The target is a 3-hydroxyacyl-CoA dehydrogenase NAD binding domain-containing protein from Pentapetalae.

Target sequence: MAEIKRIGVVGGGQMGSGIAQIAAVNGFEVWIHDSDSEALSRAKTSISSGIQNLVSKRKLTSGEGVEAVNSITYALSLEDFCSVDIVIEAIVESEDVKKKLFFQLDGIVKSSAILASNTSSISITRLASATKRPTQVNTIVLSSPLQVM

Starting binder sequence: DEEEKEELIIEYNMQIINLLRIIIELMQEYMRLAKELEEVEAEAAEAEDEEEKEELEEIADELDDDMYDILEEIMKNLKEIMAIVEKKEEVLQ

Computed backbone of the complex, before any changes:
Amino acid sequence: MAEIKRIGVVGGGQMGSGIAQIAAVNGFEVWIHDSDSEALSRAKTSISSGIQNLVSKRKLTSGEGVEAVNSITYALSLEDFCSVDIVIEAIVESEDVKKKLFFQLDGIVKSSAILASNTSSISITRLASATKRPTQVNTIVLSSPLQVM
Amino acid sequence: DEEEKEELIIEYNMQIINLLRIIIELMQEYMRLAKELEEVEAEAAEAEDEEEKEELEEIADELDDDMYDILEEIMKNLKEIMAIVEKKEEVLQ
Repeated sequence: MAEIKRIGVVGGGQMGSGIAQIAAVNGFEVWIHDSDSEALSRAKTSISSGIQNLVSKRKLTSGEGVEAVNSITYALSLEDFCSVDIVIEAIVESEDVKKKLFFQLDGIVKSSAILASNTSSISITRLASATKRPTQVNTIVLSSPLQVM
Repeated sequence: DEEEKEELIIEYNMQIINLLRIIIELMQEYMRLAKELEEVEAEAAEAEDEEEKEELEEIADELDDDMYDILEEIMKNLKEIMAIVEKKEEVLQ
């Protein structure tokens, strides 16, 4: 049975674009979302250029570059993350914005999905109530201080 | 038995948490280098001395390479997480 590995990235900035690029190069299916459509457009340009650079440096064949580019979906809605296996939050917004994002994602993603964030807003115990088997709780939220200033 | 399964699931979850912590540390380092790169590129753009400009551009190239290496390390840790998730799912079947 083929295992499909799907990564959701929130944030079209430099970090999110970098993560989306390397994941696509490594054979993952990638969804990247930003609420700012201009940021998402810039991410598309940046990722395409980065993959082309890897091809020109012969770190990828031309065919591998095309496959990587085609494995990325530039998602206009977080609803497109419904099937991802892990979400990586790469936004530079406030803790409050990150908490709202993860509340939305928790209502969208499948119960086995991992949400990777430096916010403390999502409780693992809530996810246990969503499964018929208590040992199937998979969502993990990490808290760490983020120094942006 | 059910108790052994629960212990194994707990251990797998702890391994995943440790890998996610490493990824977050790598993301923080990536952002630090990205800020340094931006500063070096701005300085190179304003440099009037051609030799100084070339040195700054070499530093920028090194920062780009280091940043890419961090992304590869992030991906290595993500692959490990996915392997552990697969093992977890086998236990839960």

All structures here are models, and every effect on binding is predicted from them rather than measured.

The first design combines M27F, L71S and M75I. Binder M27 lies against target M15, I19, I88 and A90, while L71 and M75 together cover target G18, I19, I22, A23, N26 and F28. Predicted binding is greatly reduced, and the starting binder remains the parent sequence. No reliable complex emerges, perhaps because a rigid ring, a small hydroxyl and a branched side chain fit this largely nonpolar surface poorly.

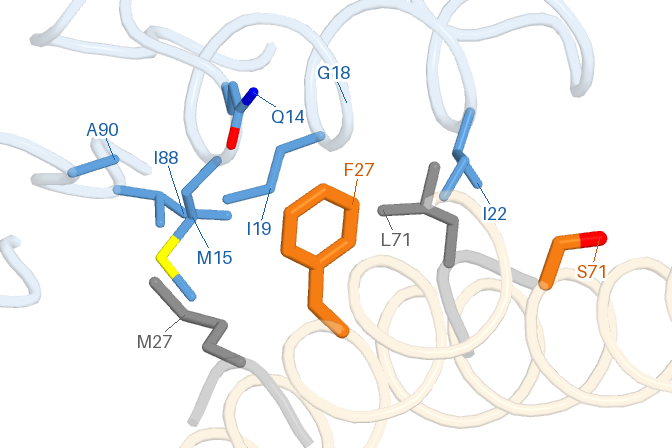
Binder M27F and L71S near target M15, I19, I22 and I88, with old side chains gray, new ones orange and target residues blue. In every panel, a dashed line is a polar contact in that particular model; the description keeps to bonds found in a majority of the models.

K79R and M82T alter two second-helix residues that touch target F28, with K79 also hydrogen-bonding to target N26. The result is a large predicted loss, with no dependable placement. Arginine may disturb that bond, or threonine may offer the ring too little nonpolar surface.

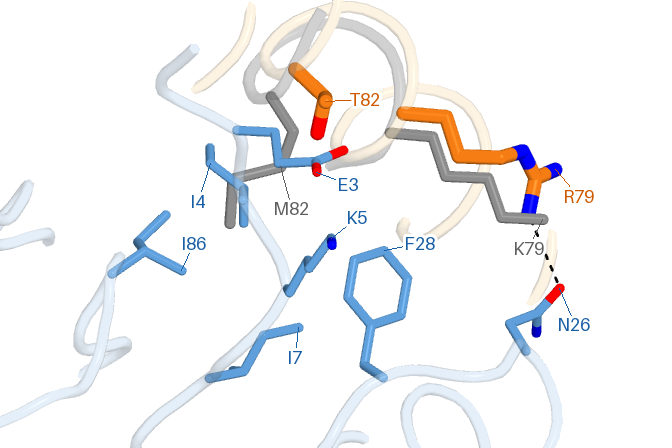
Binder K79R and M82T beside target N26 and F28.

Next come Y30T, Y68W and K79Q. Binder Y30 rests on target Q14 and M15, Y68 on target I22 and L54, and K79 on target N26 and F28. This design is predicted to bind far worse. Its position is uncertain, and a lost ring, an enlarged ring or a lost charge could each be responsible.

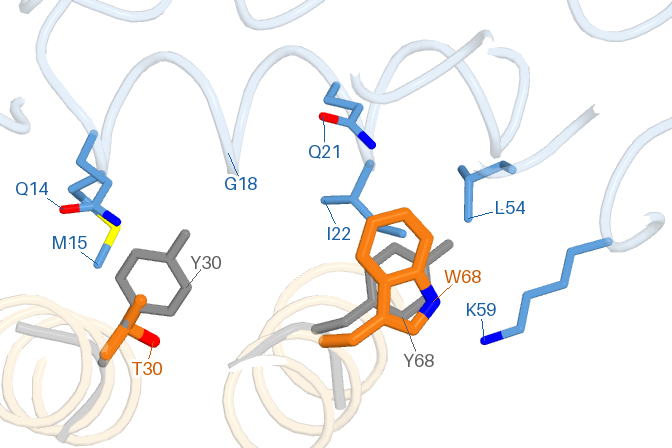
Binder Y30T and Y68W overlaid on the parent's pose, near target Q14, M15, I22 and L54.

L71I and M75D replace the two binder residues that meet over target I22. Predicted binding falls sharply, and the model finds no convincing arrangement. Burying aspartate against a nonpolar patch is probably costly, though isoleucine's different branching may also matter.

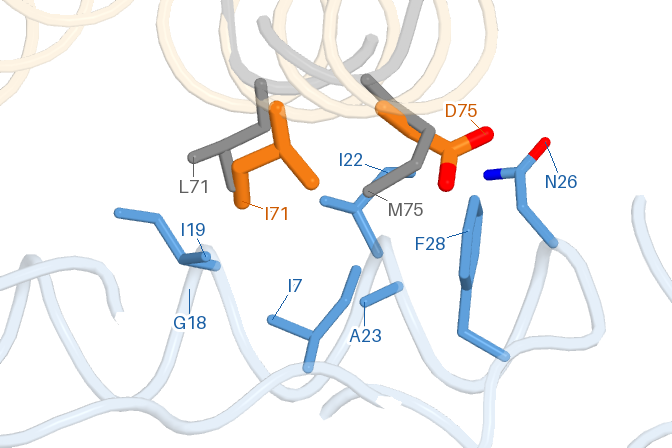
Binder L71I and M75D overlaid on the parent's pose, near target I19, I22 and F28.

L20K is paired with M27F. Binder L20 touches target I140 and L142, and M27 reaches from the target's M15 helix to its I88 strand. The design is predicted to bind worse and is set aside. The binder shifts: K20 hydrogen-bonds to the backbone of target T139, while F27 keeps target M15 and I19 but trades I88 and A90 for L142. A flexible methionine may reach where a ring cannot, although F27 is never tested alone.

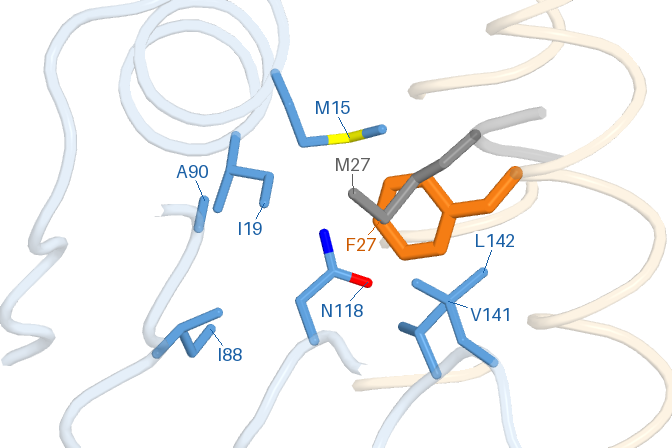
Binder M27F among target M15, I19, I88, A90 and L142.

M31Q and E41R both lie in the first helix, where M31 touches target M15 and E41 has no lasting partner. Predicted binding is improved, and this becomes the parent sequence. Q31 still meets target M15 and R41 stays out of contact, so the contacts leave the gain unexplained.

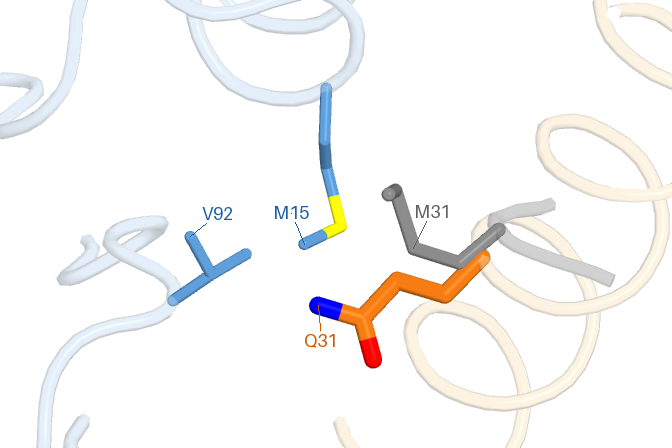
Binder M31Q near target M15 and V92.

The following design carries Q31F, at that contact with target M15, and E72V, where the glutamate only grazes target I22. A large predicted loss follows, with no trustworthy binding mode. The ring may crowd target M15, or valine may weaken the binder's second helix.

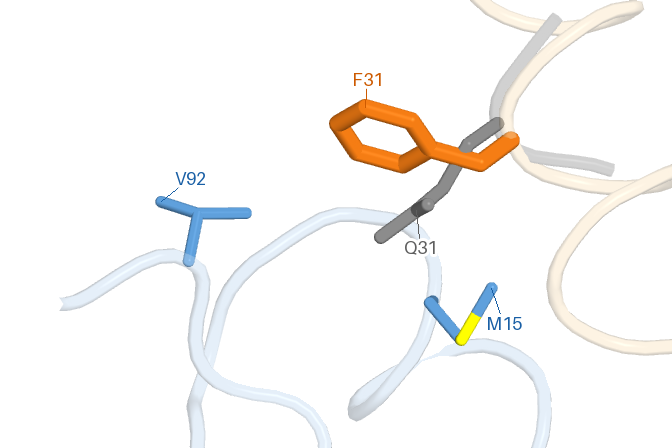
Binder Q31F near target M15 and V92.

E25Y changes a residue with no regular target contact, and L78K one that brushes target I7, I86 and I88. Predicted binding is much reduced, and no clear placement is found. Lysine is the likelier cause, since it would put a charge against nonpolar strand residues.

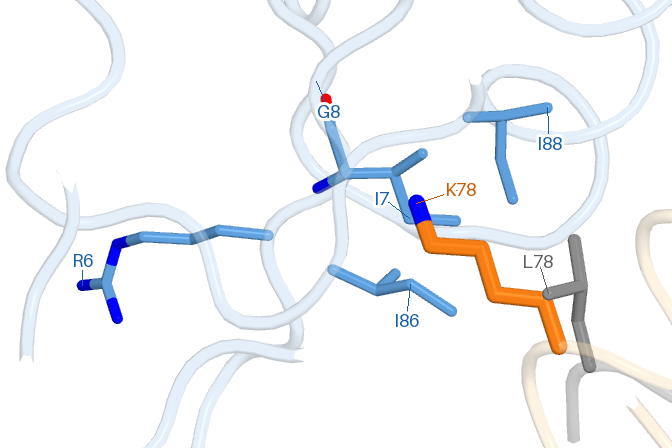
Binder L78K overlaid on the parent's pose, near target I7, I86 and I88.

I17A shortens a side chain lying on target I140, and E72R reverses the charge beside target I22. The pair is predicted to bind far worse, again without a reliable complex. Both swaps tried at binder E72 accompany large losses, which suggests that the glutamate matters despite its faint contact, though neither is isolated.

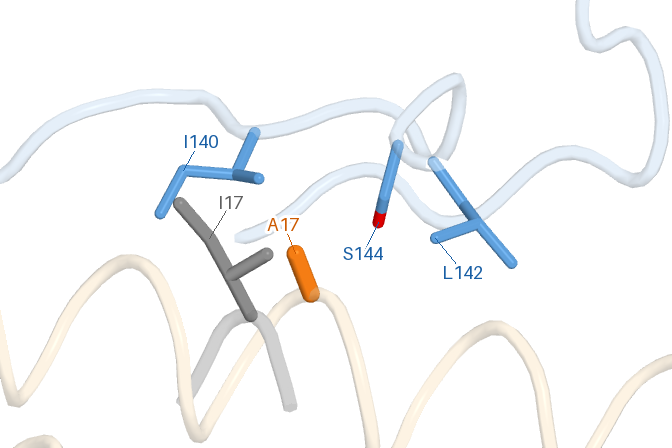
Binder I17A near target I140 and L142.

L20M and Y68I come next. In the parent sequence, L20 contacts target I114 and L142, and Y68 spans target I22 and L54. Predicted binding drops steeply. M20 retains only L142 and I68 only L54, so thinner packing at both sites plausibly outweighs a new contact between binder I24 and target N118.

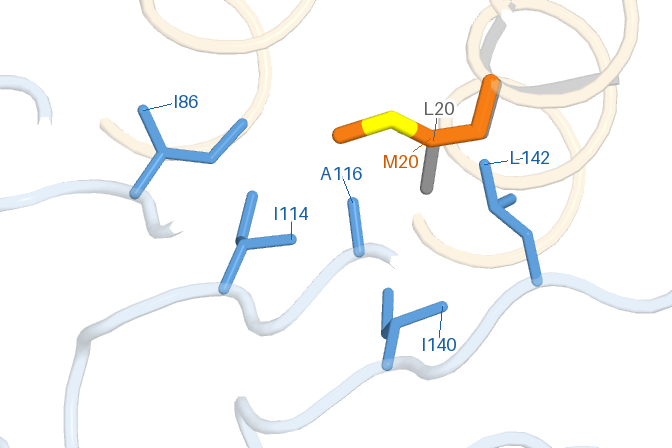
Binder L20M near target I114 and L142.

Another design brings together I17D, Y30F and A44K. Binder I17 touches target I140, Y30 lies on target Q14 and M15, and A44 has no consistent contact. It is predicted to bind better, and all three swaps are kept. F30 holds the same partners without a hydroxyl, D17 and K44 make no stable contact, and binder I24 and M27 now reach target N118. That added packing may explain the gain. Evidently I17 can be spared here, which casts more suspicion on the earlier E72R.

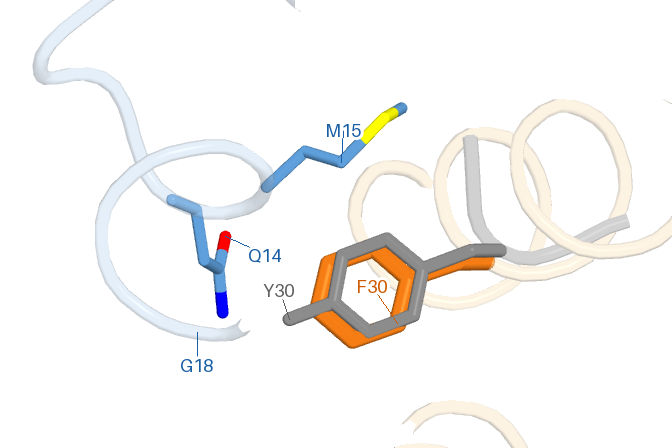
Binder Y30F beside target Q14 and M15.

L78V and M82L sit a helical turn apart, with L78 on target I88 and M82 only skimming target F28 and I86. There is a predicted gain, and the pair joins the parent sequence. V78 now meets target F28 and I86, and L82 settles against target K5, F28, D85 and I86. These compact nonpolar side chains seem to suit the patch better than the lysine and threonine tried earlier.

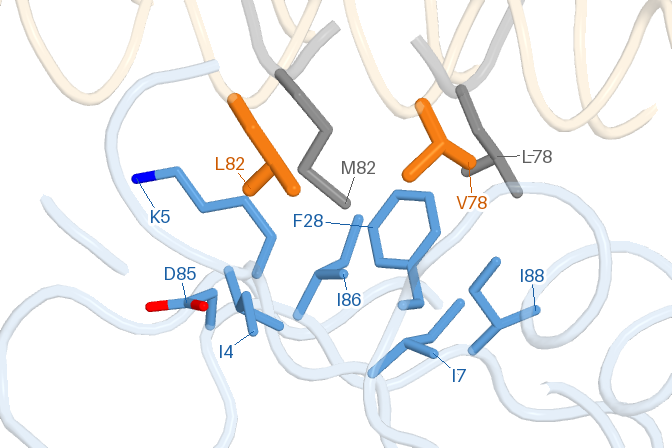
Binder L78V and M82L near target K5, F28, I86 and I88.

I24A trims a residue touching target N118 and I140, while L37Q replaces one without a steady partner. Predicted binding improves, so both swaps are carried forward. A24 lies against target N118 and T119, Q37 hydrogen-bonds to target Q14, and binder L20 gains target A116. Alanine may let the helix sit closer to the loop, and glutamine supplies a polar partner that leucine could not.

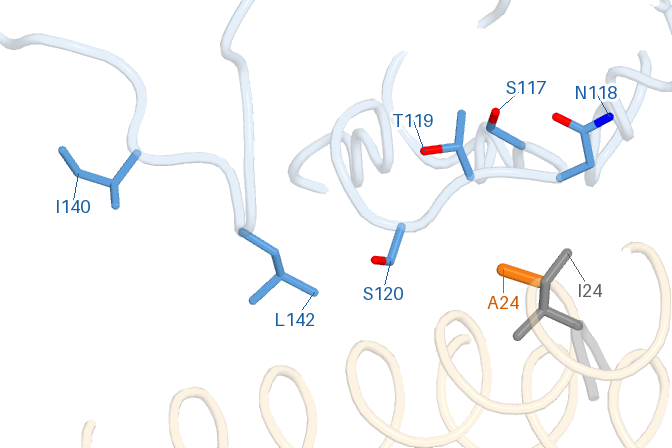
Binder I24A near target N118, T119 and I140.

E86D, E89Q and L92K alter the end of the second helix. Here E86 forms a salt bridge with target K5, E89 hydrogen-bonds to target S112, and L92 has no persistent contact. Predicted binding is essentially unchanged, and the parent sequence stays. D86 preserves the bridge, Q89 merely grazes target S112 and K92 remains free, suggesting a tolerant edge.

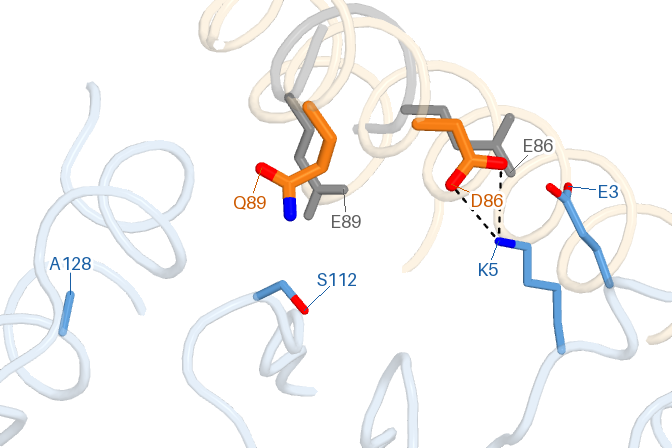
Binder E86D and E89Q near target K5 and S112.

D17Q is combined with F30W. Binder D17 by now touches target L142, and F30 rests on target Q14 and M15. The design is predicted to bind about equally well and is not adopted. W30 keeps both partners, but Q17 loses contact and the binder shifts, parting Q37 from target Q14, L71 from target I19 and L82 from target F28. The contacts do not explain why this costs so little.

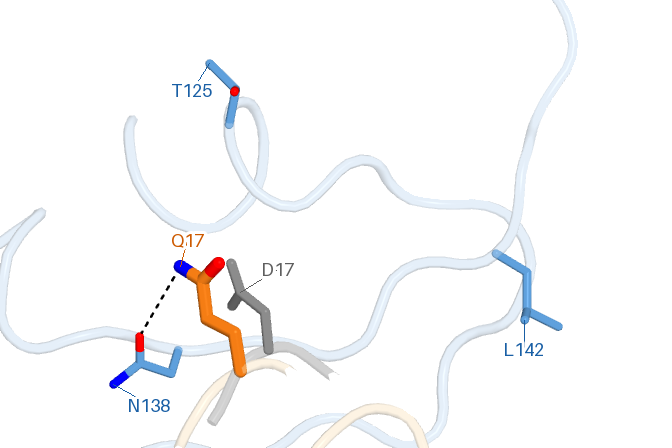
Binder D17Q near target L142.

The best design overall is the one that introduced I24A and L37Q, which also carries I17D, Y30F, M31Q, E41R, A44K, L78V and M82L. It is predicted to bind far better than the start, with a confidently modelled interface.

Final binder sequence: DEEEKEELIIEYNMQIDNLLRIIAELMQEFQRLAKEQEEVRAEKAEAEDEEEKEELEEIADELDDDMYDILEEIMKNVKEILAIVEKKEEVLQ

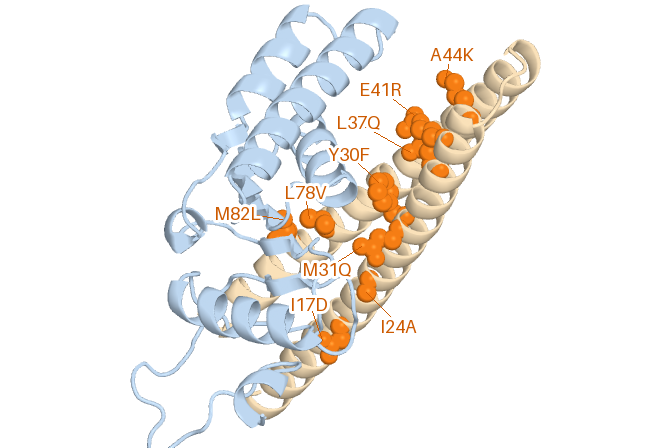
The final complex, with the target pale blue, the binder pale orange and side chains that differ from the start as orange spheres.

The predictions favor two helices presenting a well-fitted nonpolar face, although swaps made in groups leave each position's share uncertain. On the first helix, they favor L20 against target I114 and A116, a small residue at 24 by the target's N118 loop, flexible M27 between target M15 and I88, and an aromatic ring at 30. On the second, Y68, L71 and M75 cover the target helix around I22, while V78 and L82 meet target F28 and I86.

Around this core, the favored polar residues are Q31 by target M15, Q37 for target Q14, K79 for target N26, E72 beside target I22, and either acid at 86 for target K5. The predictions argue against charges at binder positions 20, 75 and 78, small polar residues at 30, 71 and 82, and phenylalanine at 27 or 31. Even conservative swaps at 20, 68, 71 and 79 call for caution, since all occur in designs with large predicted losses.